# Reworking a Minibinder for Gamma-Glutamylcyclotransferase, Swap by Swap

The target is gamma-glutamylcyclotransferase from a Deltaproteobacteria bacterium.

Target sequence: MARRPRSQTRVKSGGQRPARLFVYGTLRDAERLAAVIGAASAWRQLGAATIRGRLYDLGPYPAARPGRNPSERVRGVVFEFADGAAALLPLDEYEETVATGLYARRRTRARLAAGRTLAAWFYVYRRPVRGLPRIASGDWSQRR

Starting binder sequence: DSPLYRLFKRRARESPDPALAFKLDVYAGKLRDAEEFLRAEGPGSTSAAALVMRRQGRKYVAVLRRLGREFEAEQ

The structures and the judgments of binding below were all computed, with a model rating each interface, and none of them was measured.

## R11Y, E36R, Q56M and Y60R

Carrying R11Y, E36R, Q56M and Y60R, the modelled complex with the target appeared more stable than the starting design. Binder positions 11 (helix 1) and 36 (helix 2) had no steady target contact before or after. On helix 3, Gln56 had hydrogen-bonded to target Glu96 and packed on Leu102; Met56 packed on Leu102 and Arg127. Tyr60 had hydrogen-bonded to Tyr61 and Glu96; Arg60 kept the Tyr61 bond and formed a salt bridge with Glu96. That pairing of opposite charges may have helped, though the swaps were not tested apart. All four were carried forward into the parent sequence.

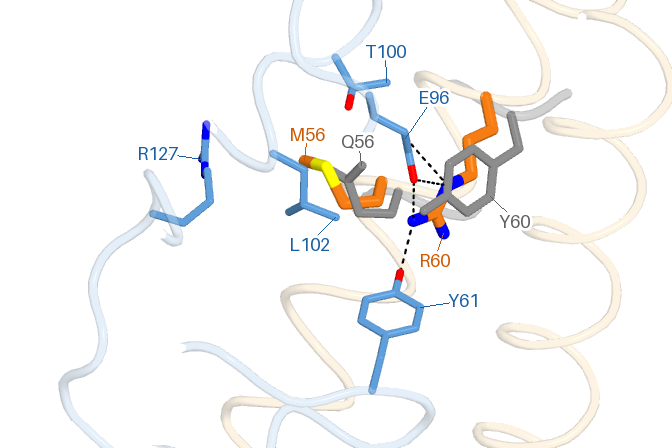
Close-up of Y60R and Q56M, with the old side chains gray, the new ones orange and target residues Tyr61, Glu96, Thr100, Leu102 and Arg127 blue. In every panel, a dashed line is a polar contact in that particular model; the text follows the consensus of the predictions, so the two can differ.

## M53S, R55K and R60Q

For the M53S, R55K and R60Q variant, the interface with the target was predicted to bind far worse. All three positions lie on helix 3. Met53 had packed on target Leu58, Pro60 and Tyr61, whereas Ser53 only grazed the first two. Lys55, like Arg55, left a positive charge near Arg127. Gln60 hydrogen-bonded to Glu96 but lost both the salt bridge and the bond to Tyr61. A likely reason is that serine was too small to replace methionine's packing, with the lost charge at 60 a possible second cost. The parent sequence was unchanged.

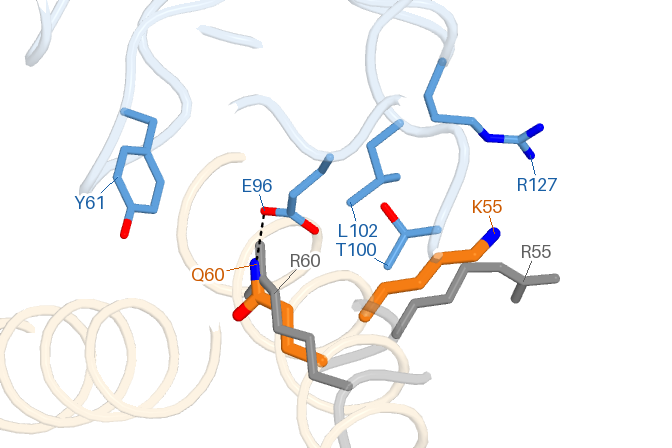
Close-up of R60Q and R55K beside target residues Tyr61, Glu96, Thr100, Leu102 and Arg127.

## L7R, A49Q and V61R

It was binding to the target that was assessed for the L7R, A49Q and V61R variant, and it was predicted to bind about as strongly as the parent sequence. Positions 7 (helix 1) and 61 (helix 3) stayed clear of steady target contact. Ala49, on helix 3, had packed on target Leu58. Gln49 kept that contact, added Asp57 and Pro133, and hydrogen-bonded to the backbone of Asp57. Meanwhile, binder Val52 and Met53 lost their packing on Leu58, which may have offset the gain. None of these swaps was carried forward.

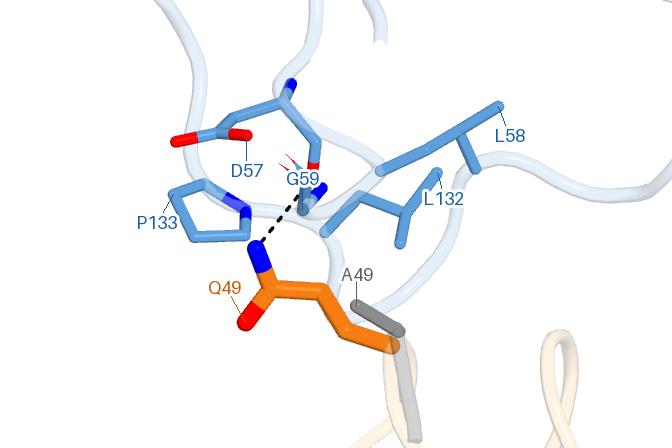
Close-up of A49Q beside target residues Asp57, Leu58, Gly59, Leu132 and Pro133.

## A34E, F37Y, A48I and A49L

As a result of A34E, F37Y, A48I and A49L, much predicted affinity toward the target was lost. On helix 2, Glu34 gained a hydrogen bond to target Tyr61, while Tyr37 kept Phe37's packing on Gly59 but not on Pro60. On helix 3, Ile48 kept Ala48's contact with Gly131 but lost Leu132, and Leu49 added Leu132 and Pro133 to Leu58. Elsewhere, binder Phe22 lost its packing on Pro90 and Glu93. The bulkier side chains at 48 and 49 may have disturbed the fit, but no single swap can be blamed. The parent sequence stood.

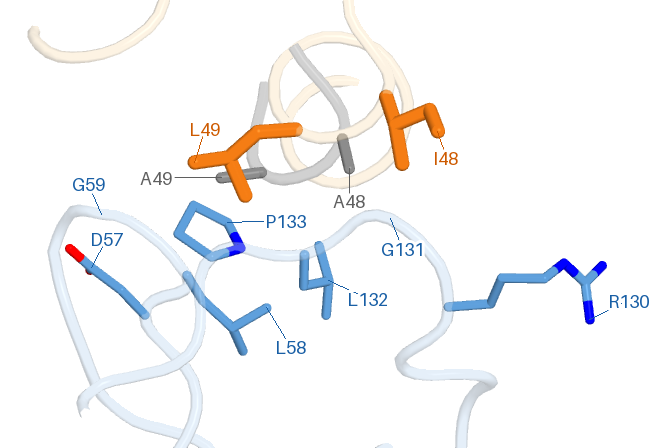
Close-up of A49L and A48I beside target residues Asp57, Leu58, Gly59, Arg130, Gly131, Leu132 and Pro133.

## V52S, M56Q and R60Y

Carrying V52S, M56Q and R60Y, the modelled complex with the target appeared far less stable than the parent sequence's. All three swaps sit on helix 3. Val52 had packed on target Leu58, which Ser52 scarcely reached. Gln56 kept Leu102, lost Arg127 and gained a hydrogen bond to Glu96. Tyr60 hydrogen-bonded to Tyr61 and Glu96, but had no charge with which to form Arg60's salt bridge. Losing that charge is one plausible cause, not an isolated one. The variant was set aside.

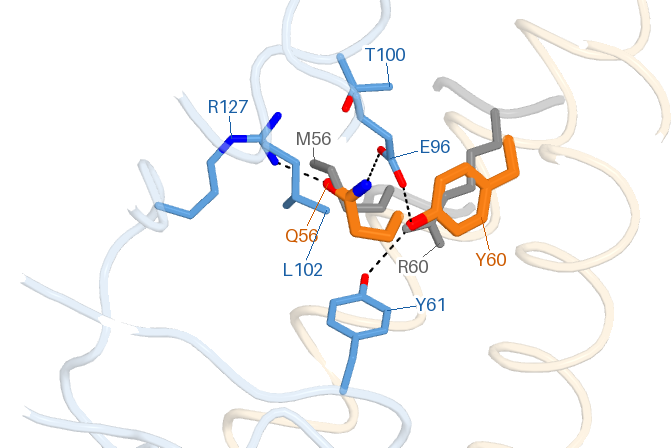
Close-up of M56Q and R60Y beside target residues Tyr61, Glu96, Thr100, Leu102 and Arg127.

## Y27L, F37L and M56V

For the Y27L, F37L and M56V variant, the interface with the target was predicted to bind far worse. In the parent sequence, Tyr27 (helix 2) hydrogen-bonded to target Glu93 and packed on Glu93, Glu96 and Ala99. Phe37, also on helix 2, covered Gly59 and Pro60, and Met56 (helix 3) met Leu102 and Arg127. The model gave no trustworthy placement for the variant, so its new contacts cannot be read. Losing the aromatic ring at 37 may have contributed. The parent sequence remained in use.

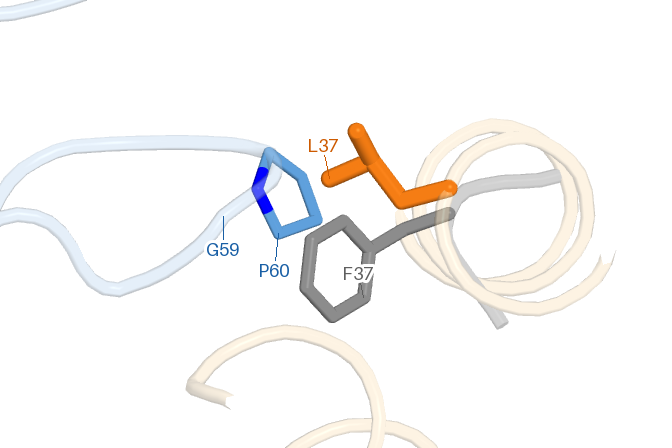
Close-up of F37L, laid onto the parent's pose, beside target residues Gly59 and Pro60.

## V52Q, M53Y, M56E and R60V

It was binding to the target that was assessed for the V52Q, M53Y, M56E and R60V variant, and it was predicted to bind less strongly than the parent sequence. On helix 3, Gln52 gave up target Leu58 for hydrogen bonds to Tyr125 and the backbone of Pro128. Tyr53 kept Met53's contacts and added a hydrogen bond to the backbone of Leu58. Glu56 formed a salt bridge with Arg127 but placed a like charge near Glu96. Val60 scarcely reached Glu96; being uncharged and nonpolar, it could not replace Arg60's polar contacts, a probable part of the loss. No swap was kept.

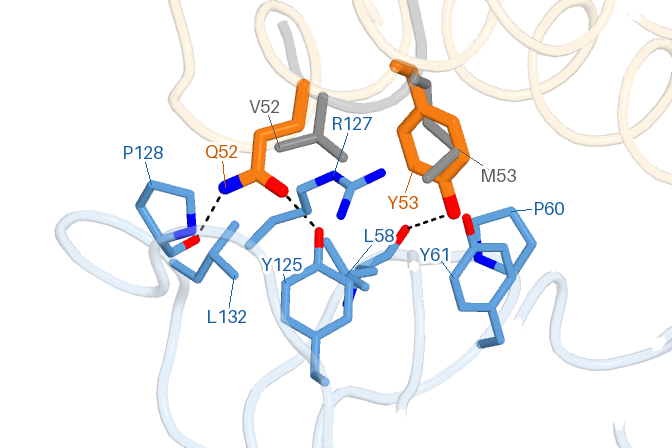
Close-up of M53Y and V52Q beside target residues Leu58, Pro60, Tyr61, Tyr125, Arg127, Pro128 and Leu132.

## F22Y, F37I and M53I

As a result of F22Y, F37I and M53I, much predicted affinity toward the target was lost. In the parent sequence, Phe22 (helix 2) packed on target Val36, Pro90 and Glu93, Phe37 (helix 2) on Gly59 and Pro60, and Met53 (helix 3) on Leu58, Pro60 and Tyr61. The variant's predicted arrangement was too uncertain to show what replaced these contacts. Isoleucine has no aromatic ring to offer at 37, which may be part of the explanation. The parent sequence was retained.

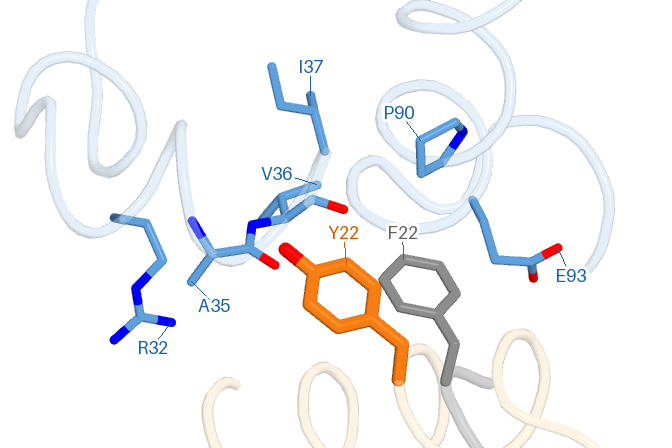
Close-up of F22Y, laid onto the parent's pose, beside target residues Arg32, Ala35, Val36, Ile37, Pro90 and Glu93.

## F22Y, K23Y and R60K

Carrying F22Y, K23Y and R60K, the modelled complex with the target appeared far less stable than the parent sequence's. On helix 2, Tyr22 lost Phe22's packing on target Pro90 and Glu93 and only skimmed Val36 and Tyr94. Tyr23 still packed on Glu93, as Lys23 had. On helix 3, Lys60 kept the salt bridge with Glu96 but lost the hydrogen bond to Tyr61. Tyrosine's added polar hydroxyl may have suited position 22 poorly. The swaps went no further.

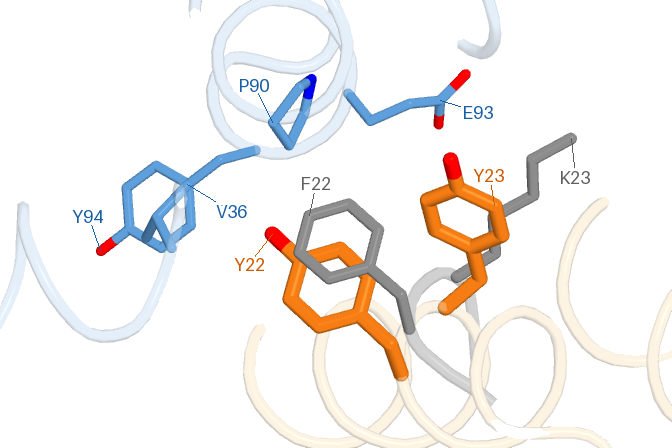
Close-up of F22Y and K23Y beside target residues Val36, Pro90, Glu93 and Tyr94.

## K23E, F37Y and A48N

For the K23E, F37Y and A48N variant, the interface with the target was predicted to bind far worse. Lys23 (helix 2) had packed on target Glu93, Phe37 (helix 2) on Gly59 and Pro60, and Ala48 (helix 3) on Gly131 and Leu132. No dependable pose emerged, so the new contacts are unknown. Glu23 would bring a negative charge toward the negative Glu93, a plausible source of repulsion. The parent sequence stayed in place.

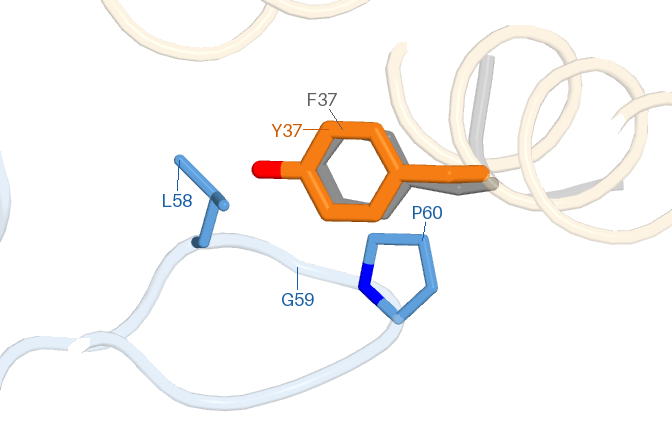
Close-up of F37Y, laid onto the parent's pose, beside target residues Leu58, Gly59 and Pro60.

## Y27G, D33P, A48M and R60A

It was binding to the target that was assessed for the Y27G, D33P, A48M and R60A variant, and it was predicted to bind far less strongly than the parent sequence. Tyr27 and Asp33 lie on helix 2; the first met target Glu93, Glu96 and Ala99, while the second only brushed Pro60. On helix 3, Ala48 met Gly131 and Leu132, and Arg60 met Tyr61 and Glu96. The model could not place the variant reliably. Glycine and proline both tend to weaken helices, which may have hurt helix 2. Nothing was carried forward.

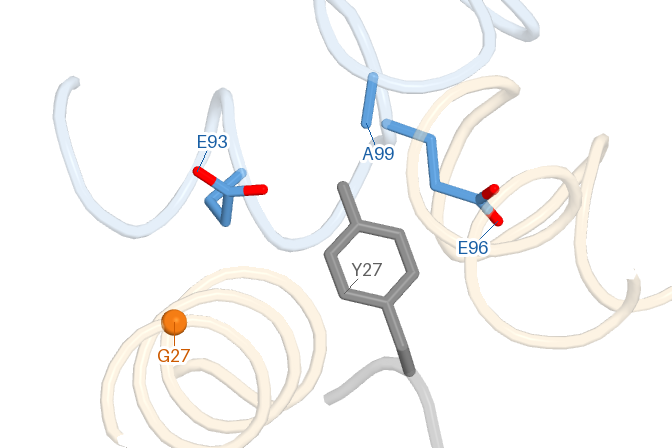
Close-up of Y27G, laid onto the parent's pose, beside target residues Glu93, Glu96 and Ala99.

## K23R, V52Q, M53I and M56Y

As a result of K23R, V52Q, M53I and M56Y, predicted affinity toward the target was lost. Arg23, on helix 2, gained a salt bridge with target Glu93. On helix 3, Gln52 kept Leu58 and hydrogen-bonded to Tyr125 and the backbone of Pro128, Ile53 kept all of Met53's contacts, and Tyr56 added a hydrogen bond to Arg127. Yet on helix 2, Phe22 lost Pro90, Tyr27 lost Ala99 and Lys30 lost Tyr94. That lost packing may have outweighed the polar gains. The parent sequence was left as it was.

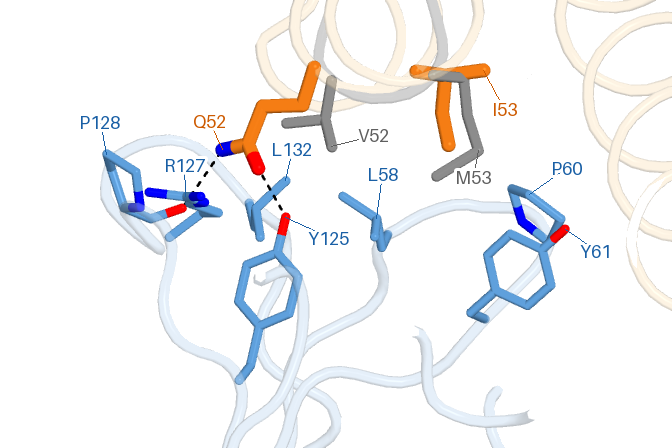
Close-up of V52Q and M53I beside target residues Leu58, Pro60, Tyr61, Tyr125, Arg127, Pro128 and Leu132.

## V26I, Y27L and A49Q

Carrying V26I, Y27L and A49Q, the modelled complex with the target appeared more stable than the parent sequence's. On helix 2, Ile26 packed on target Tyr94 as Val26 had, and Leu27 kept Glu96 and Ala99 but gave up Tyr27's contacts with Glu93. On helix 3, Gln49 packed on Asp57, Leu58 and Pro133 and hydrogen-bonded to the backbone of Asp57. That polar contact may have helped, but A49Q had made little difference in other company, so the gain belongs to the set. All three swaps joined the parent sequence.

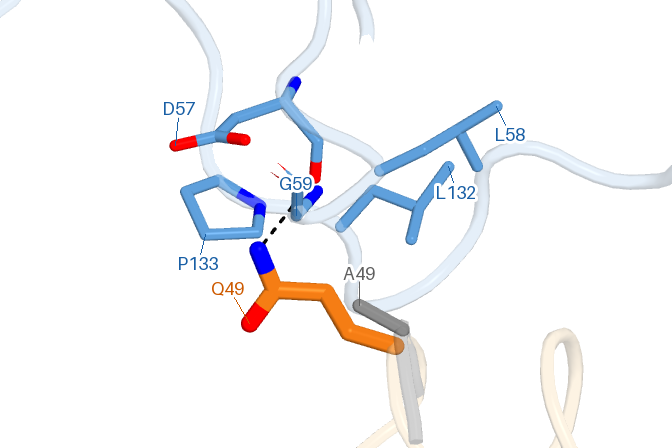
Close-up of A49Q beside target residues Asp57, Leu58, Gly59, Leu132 and Pro133.

## F22L, Q49F and M56L

For the F22L, Q49F and M56L variant, the interface with the target was predicted to bind far worse. In the new parent sequence, Phe22 (helix 2) packed on target Pro90 and Glu93, while on helix 3 Gln49 held Asp57, Leu58 and Pro133, and Met56 packed on Thr100 and Leu102. The variant had no pose firm enough to interpret. Phenylalanine's side chain cannot hydrogen-bond to the Asp57 backbone as Gln49 did, one possible cost. The parent sequence was kept.

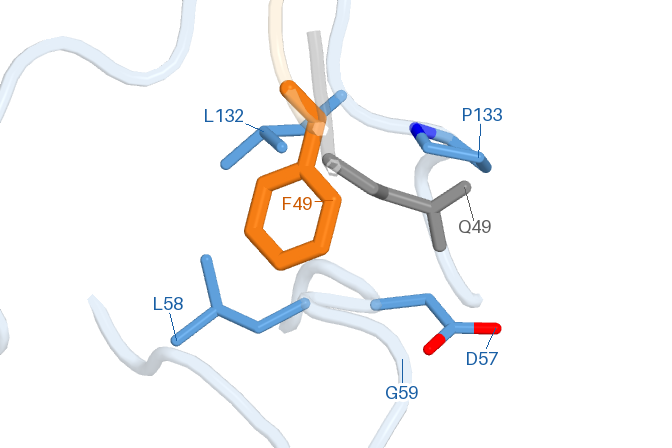
Close-up of Q49F, laid onto the parent's pose, beside target residues Asp57, Leu58, Gly59, Leu132 and Pro133.

## F37Y, A48L and Q49N

It was binding to the target that was assessed for the F37Y, A48L and Q49N variant, and it was predicted to bind far less strongly than the parent sequence. Tyr37 (helix 2) still packed on target Gly59 and Pro60, and Leu48 (helix 3) on Gly131 and Leu132. Asn49 (helix 3) kept the hydrogen bond to the Asp57 backbone and the packing on Leu58, but lost its packing on Asp57 and Pro133, perhaps because asparagine is shorter. These modest changes do not account for so large a drop. The swaps were dropped.

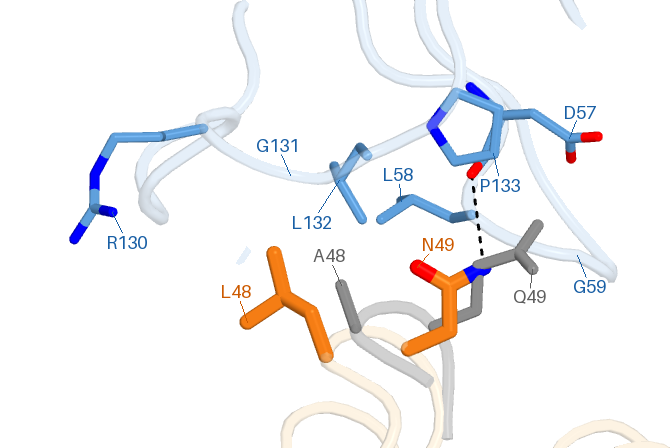
Close-up of Q49N and A48L beside target residues Asp57, Leu58, Gly59, Arg130, Gly131, Leu132 and Pro133.

## Q49S, M53G and M56F

As a result of Q49S, M53G and M56F, much predicted affinity toward the target was lost. All three positions are on helix 3. Gln49 had held target Asp57, Leu58 and Pro133, Met53 had packed on Pro60 and Tyr61, and Met56 on Thr100 and Leu102. The replacements could not be placed with confidence. Glycine has no side chain to fill Met53's place, which probably mattered. The parent sequence carried on unaltered.

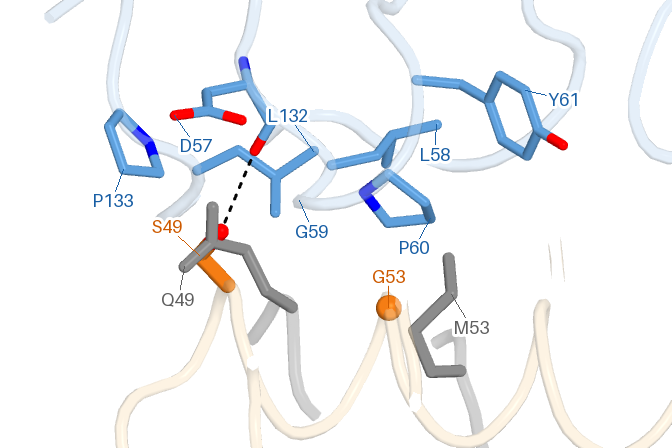
Close-up of Q49S and M53G beside target residues Asp57, Leu58, Gly59, Pro60, Tyr61, Leu132 and Pro133.

## V52A, M56Q and K59L

Carrying V52A, M56Q and K59L, the modelled complex with the target appeared about as stable as the parent sequence's. All three swaps are on helix 3. Ala52, like Val52 in this parent, barely met target Leu58 and Tyr125. Gln56 kept Leu102, lost Thr100 and hydrogen-bonded to Tyr61 and Tyr125. Leu59 still packed on Thr100, without Lys59's positive charge near Arg127. The new hydrogen bonds may have made up for methionine's lost packing. The parent sequence was not replaced.

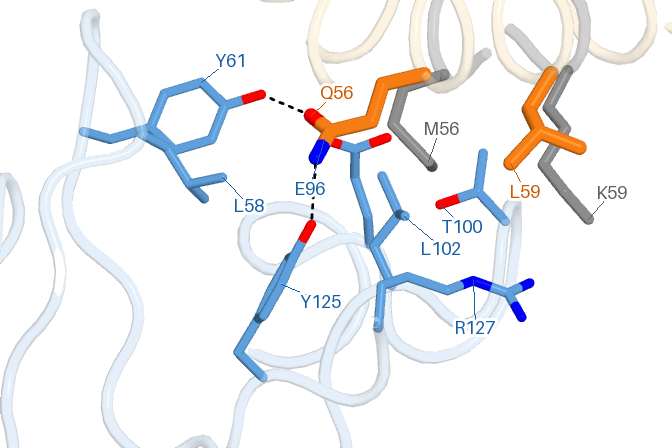
Close-up of M56Q and K59L beside target residues Leu58, Tyr61, Glu96, Thr100, Leu102, Tyr125 and Arg127.

## L4E, R36E, R55Q and M56Q

For the L4E, R36E, R55Q and M56Q variant, the interface with the target was predicted to bind about equally well. Positions 4 (helix 1) and 36 (helix 2) had no steady target contact either way. On helix 3, Gln55 removed a positive charge near target Arg127. Gln56 kept Leu102 and hydrogen-bonded to Glu96, Thr100 and Arg127, while binder Lys59 lost its packing on Thr100. Gains and losses may again have balanced. The swaps were not adopted.

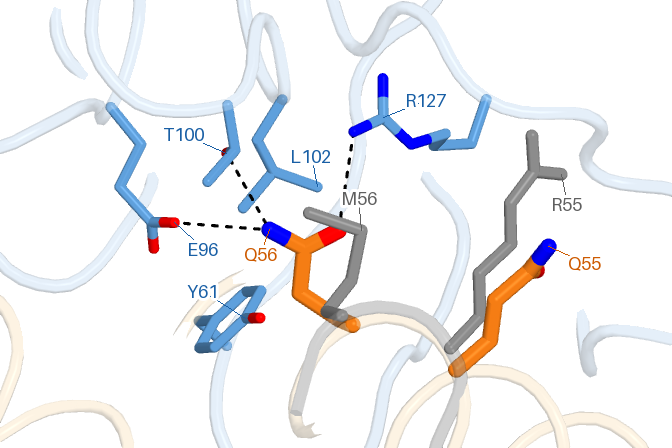
Close-up of M56Q and R55Q beside target residues Tyr61, Glu96, Thr100, Leu102 and Arg127.

## F22I, D33L, F37R and M56L

It was binding to the target that was assessed for the F22I, D33L, F37R and M56L variant, and it was predicted to bind far less strongly than the parent sequence. On helix 2, Phe22 had packed on target Pro90 and Glu93, Phe37 on Gly59 and Pro60, and Asp33 had only grazed Pro60. On helix 3, Met56 had packed on Thr100 and Leu102. The model offered no reliable view of the replacements. A charged arginine may be a poor stand-in for the nonpolar ring at 37. The parent sequence was unchanged.

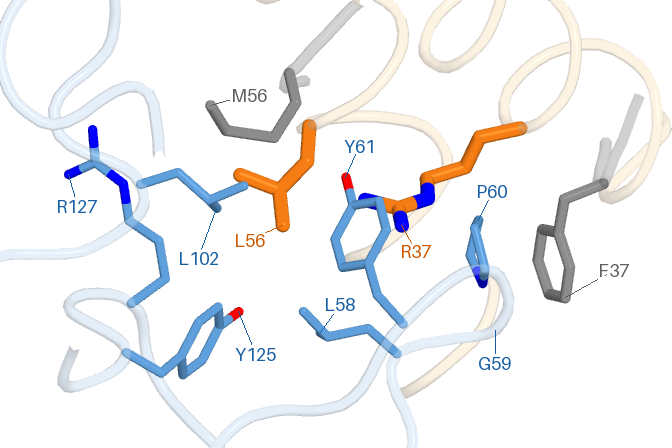
Close-up of F37R and M56L, laid onto the parent's pose, beside target residues Leu58, Gly59, Pro60, Tyr61, Leu102, Tyr125 and Arg127.

## The best design

The overall best was the parent sequence established by V26I, Y27L and A49Q on top of R11Y, E36R, Q56M and Y60R. It was predicted to bind better than the starting design.

Final binder sequence: DSPLYRLFKRYARESPDPALAFKLDILAGKLRDAERFLRAEGPGSTSAQALVMRRMGRKRVAVLRRLGREFEAEQ

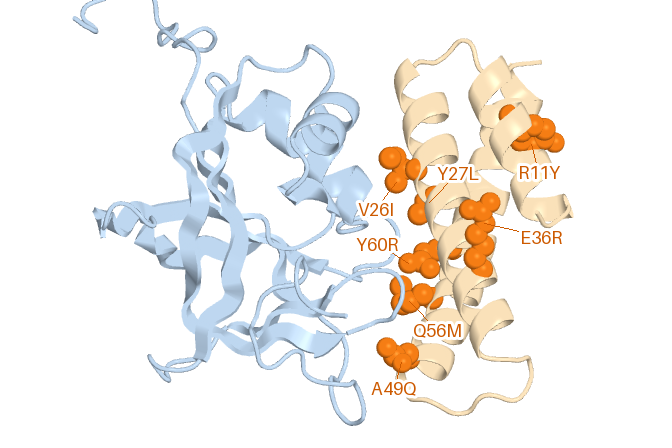
The whole final complex, with the target pale blue, the binder pale orange and the side chains that differ from the start shown as orange spheres.

## What this target wants from a binder

The predictions favored a nonpolar, aromatic anchor at each end of helix 2: Phe22 against target Pro90 and Glu93, and Phe37 against Gly59 and Pro60. Every variant that changed either one was predicted to bind far worse, even with tyrosine, though always alongside other swaps.

Between them, Leu27 packed on Glu96 and Ala99, and Lys30 formed a salt bridge with Glu96. Position 23 faces Glu93, so a positive side chain is the sensible choice there and a negative one a risk.

On helix 3, the predictions favored Arg60, which paired with Glu96 and hydrogen-bonded to Tyr61. Lysine kept only the first of these contacts, and every variant that replaced Arg60 fared worse. Met53 suited Pro60 and Tyr61; serine and glycine there appeared only in variants with large predicted losses. Small Ala48 was best left alone beside Gly131 and Leu132. Gln49 suited the Asp57 backbone, although alanine had also served, and asparagine, serine and phenylalanine all came with large losses.

Position 56 was more forgiving: methionine packed there, and glutamine matched it in two variants by hydrogen bonding. Positions 36 and 55 also tolerated change.

The predictions therefore advise against trimming the nonpolar anchors, giving up the positive charge opposite Glu96, enlarging residue 48, or putting glycine or proline into the binding helices. Because the swaps were tested in groups, each of these lessons is a leaning, not a proven rule.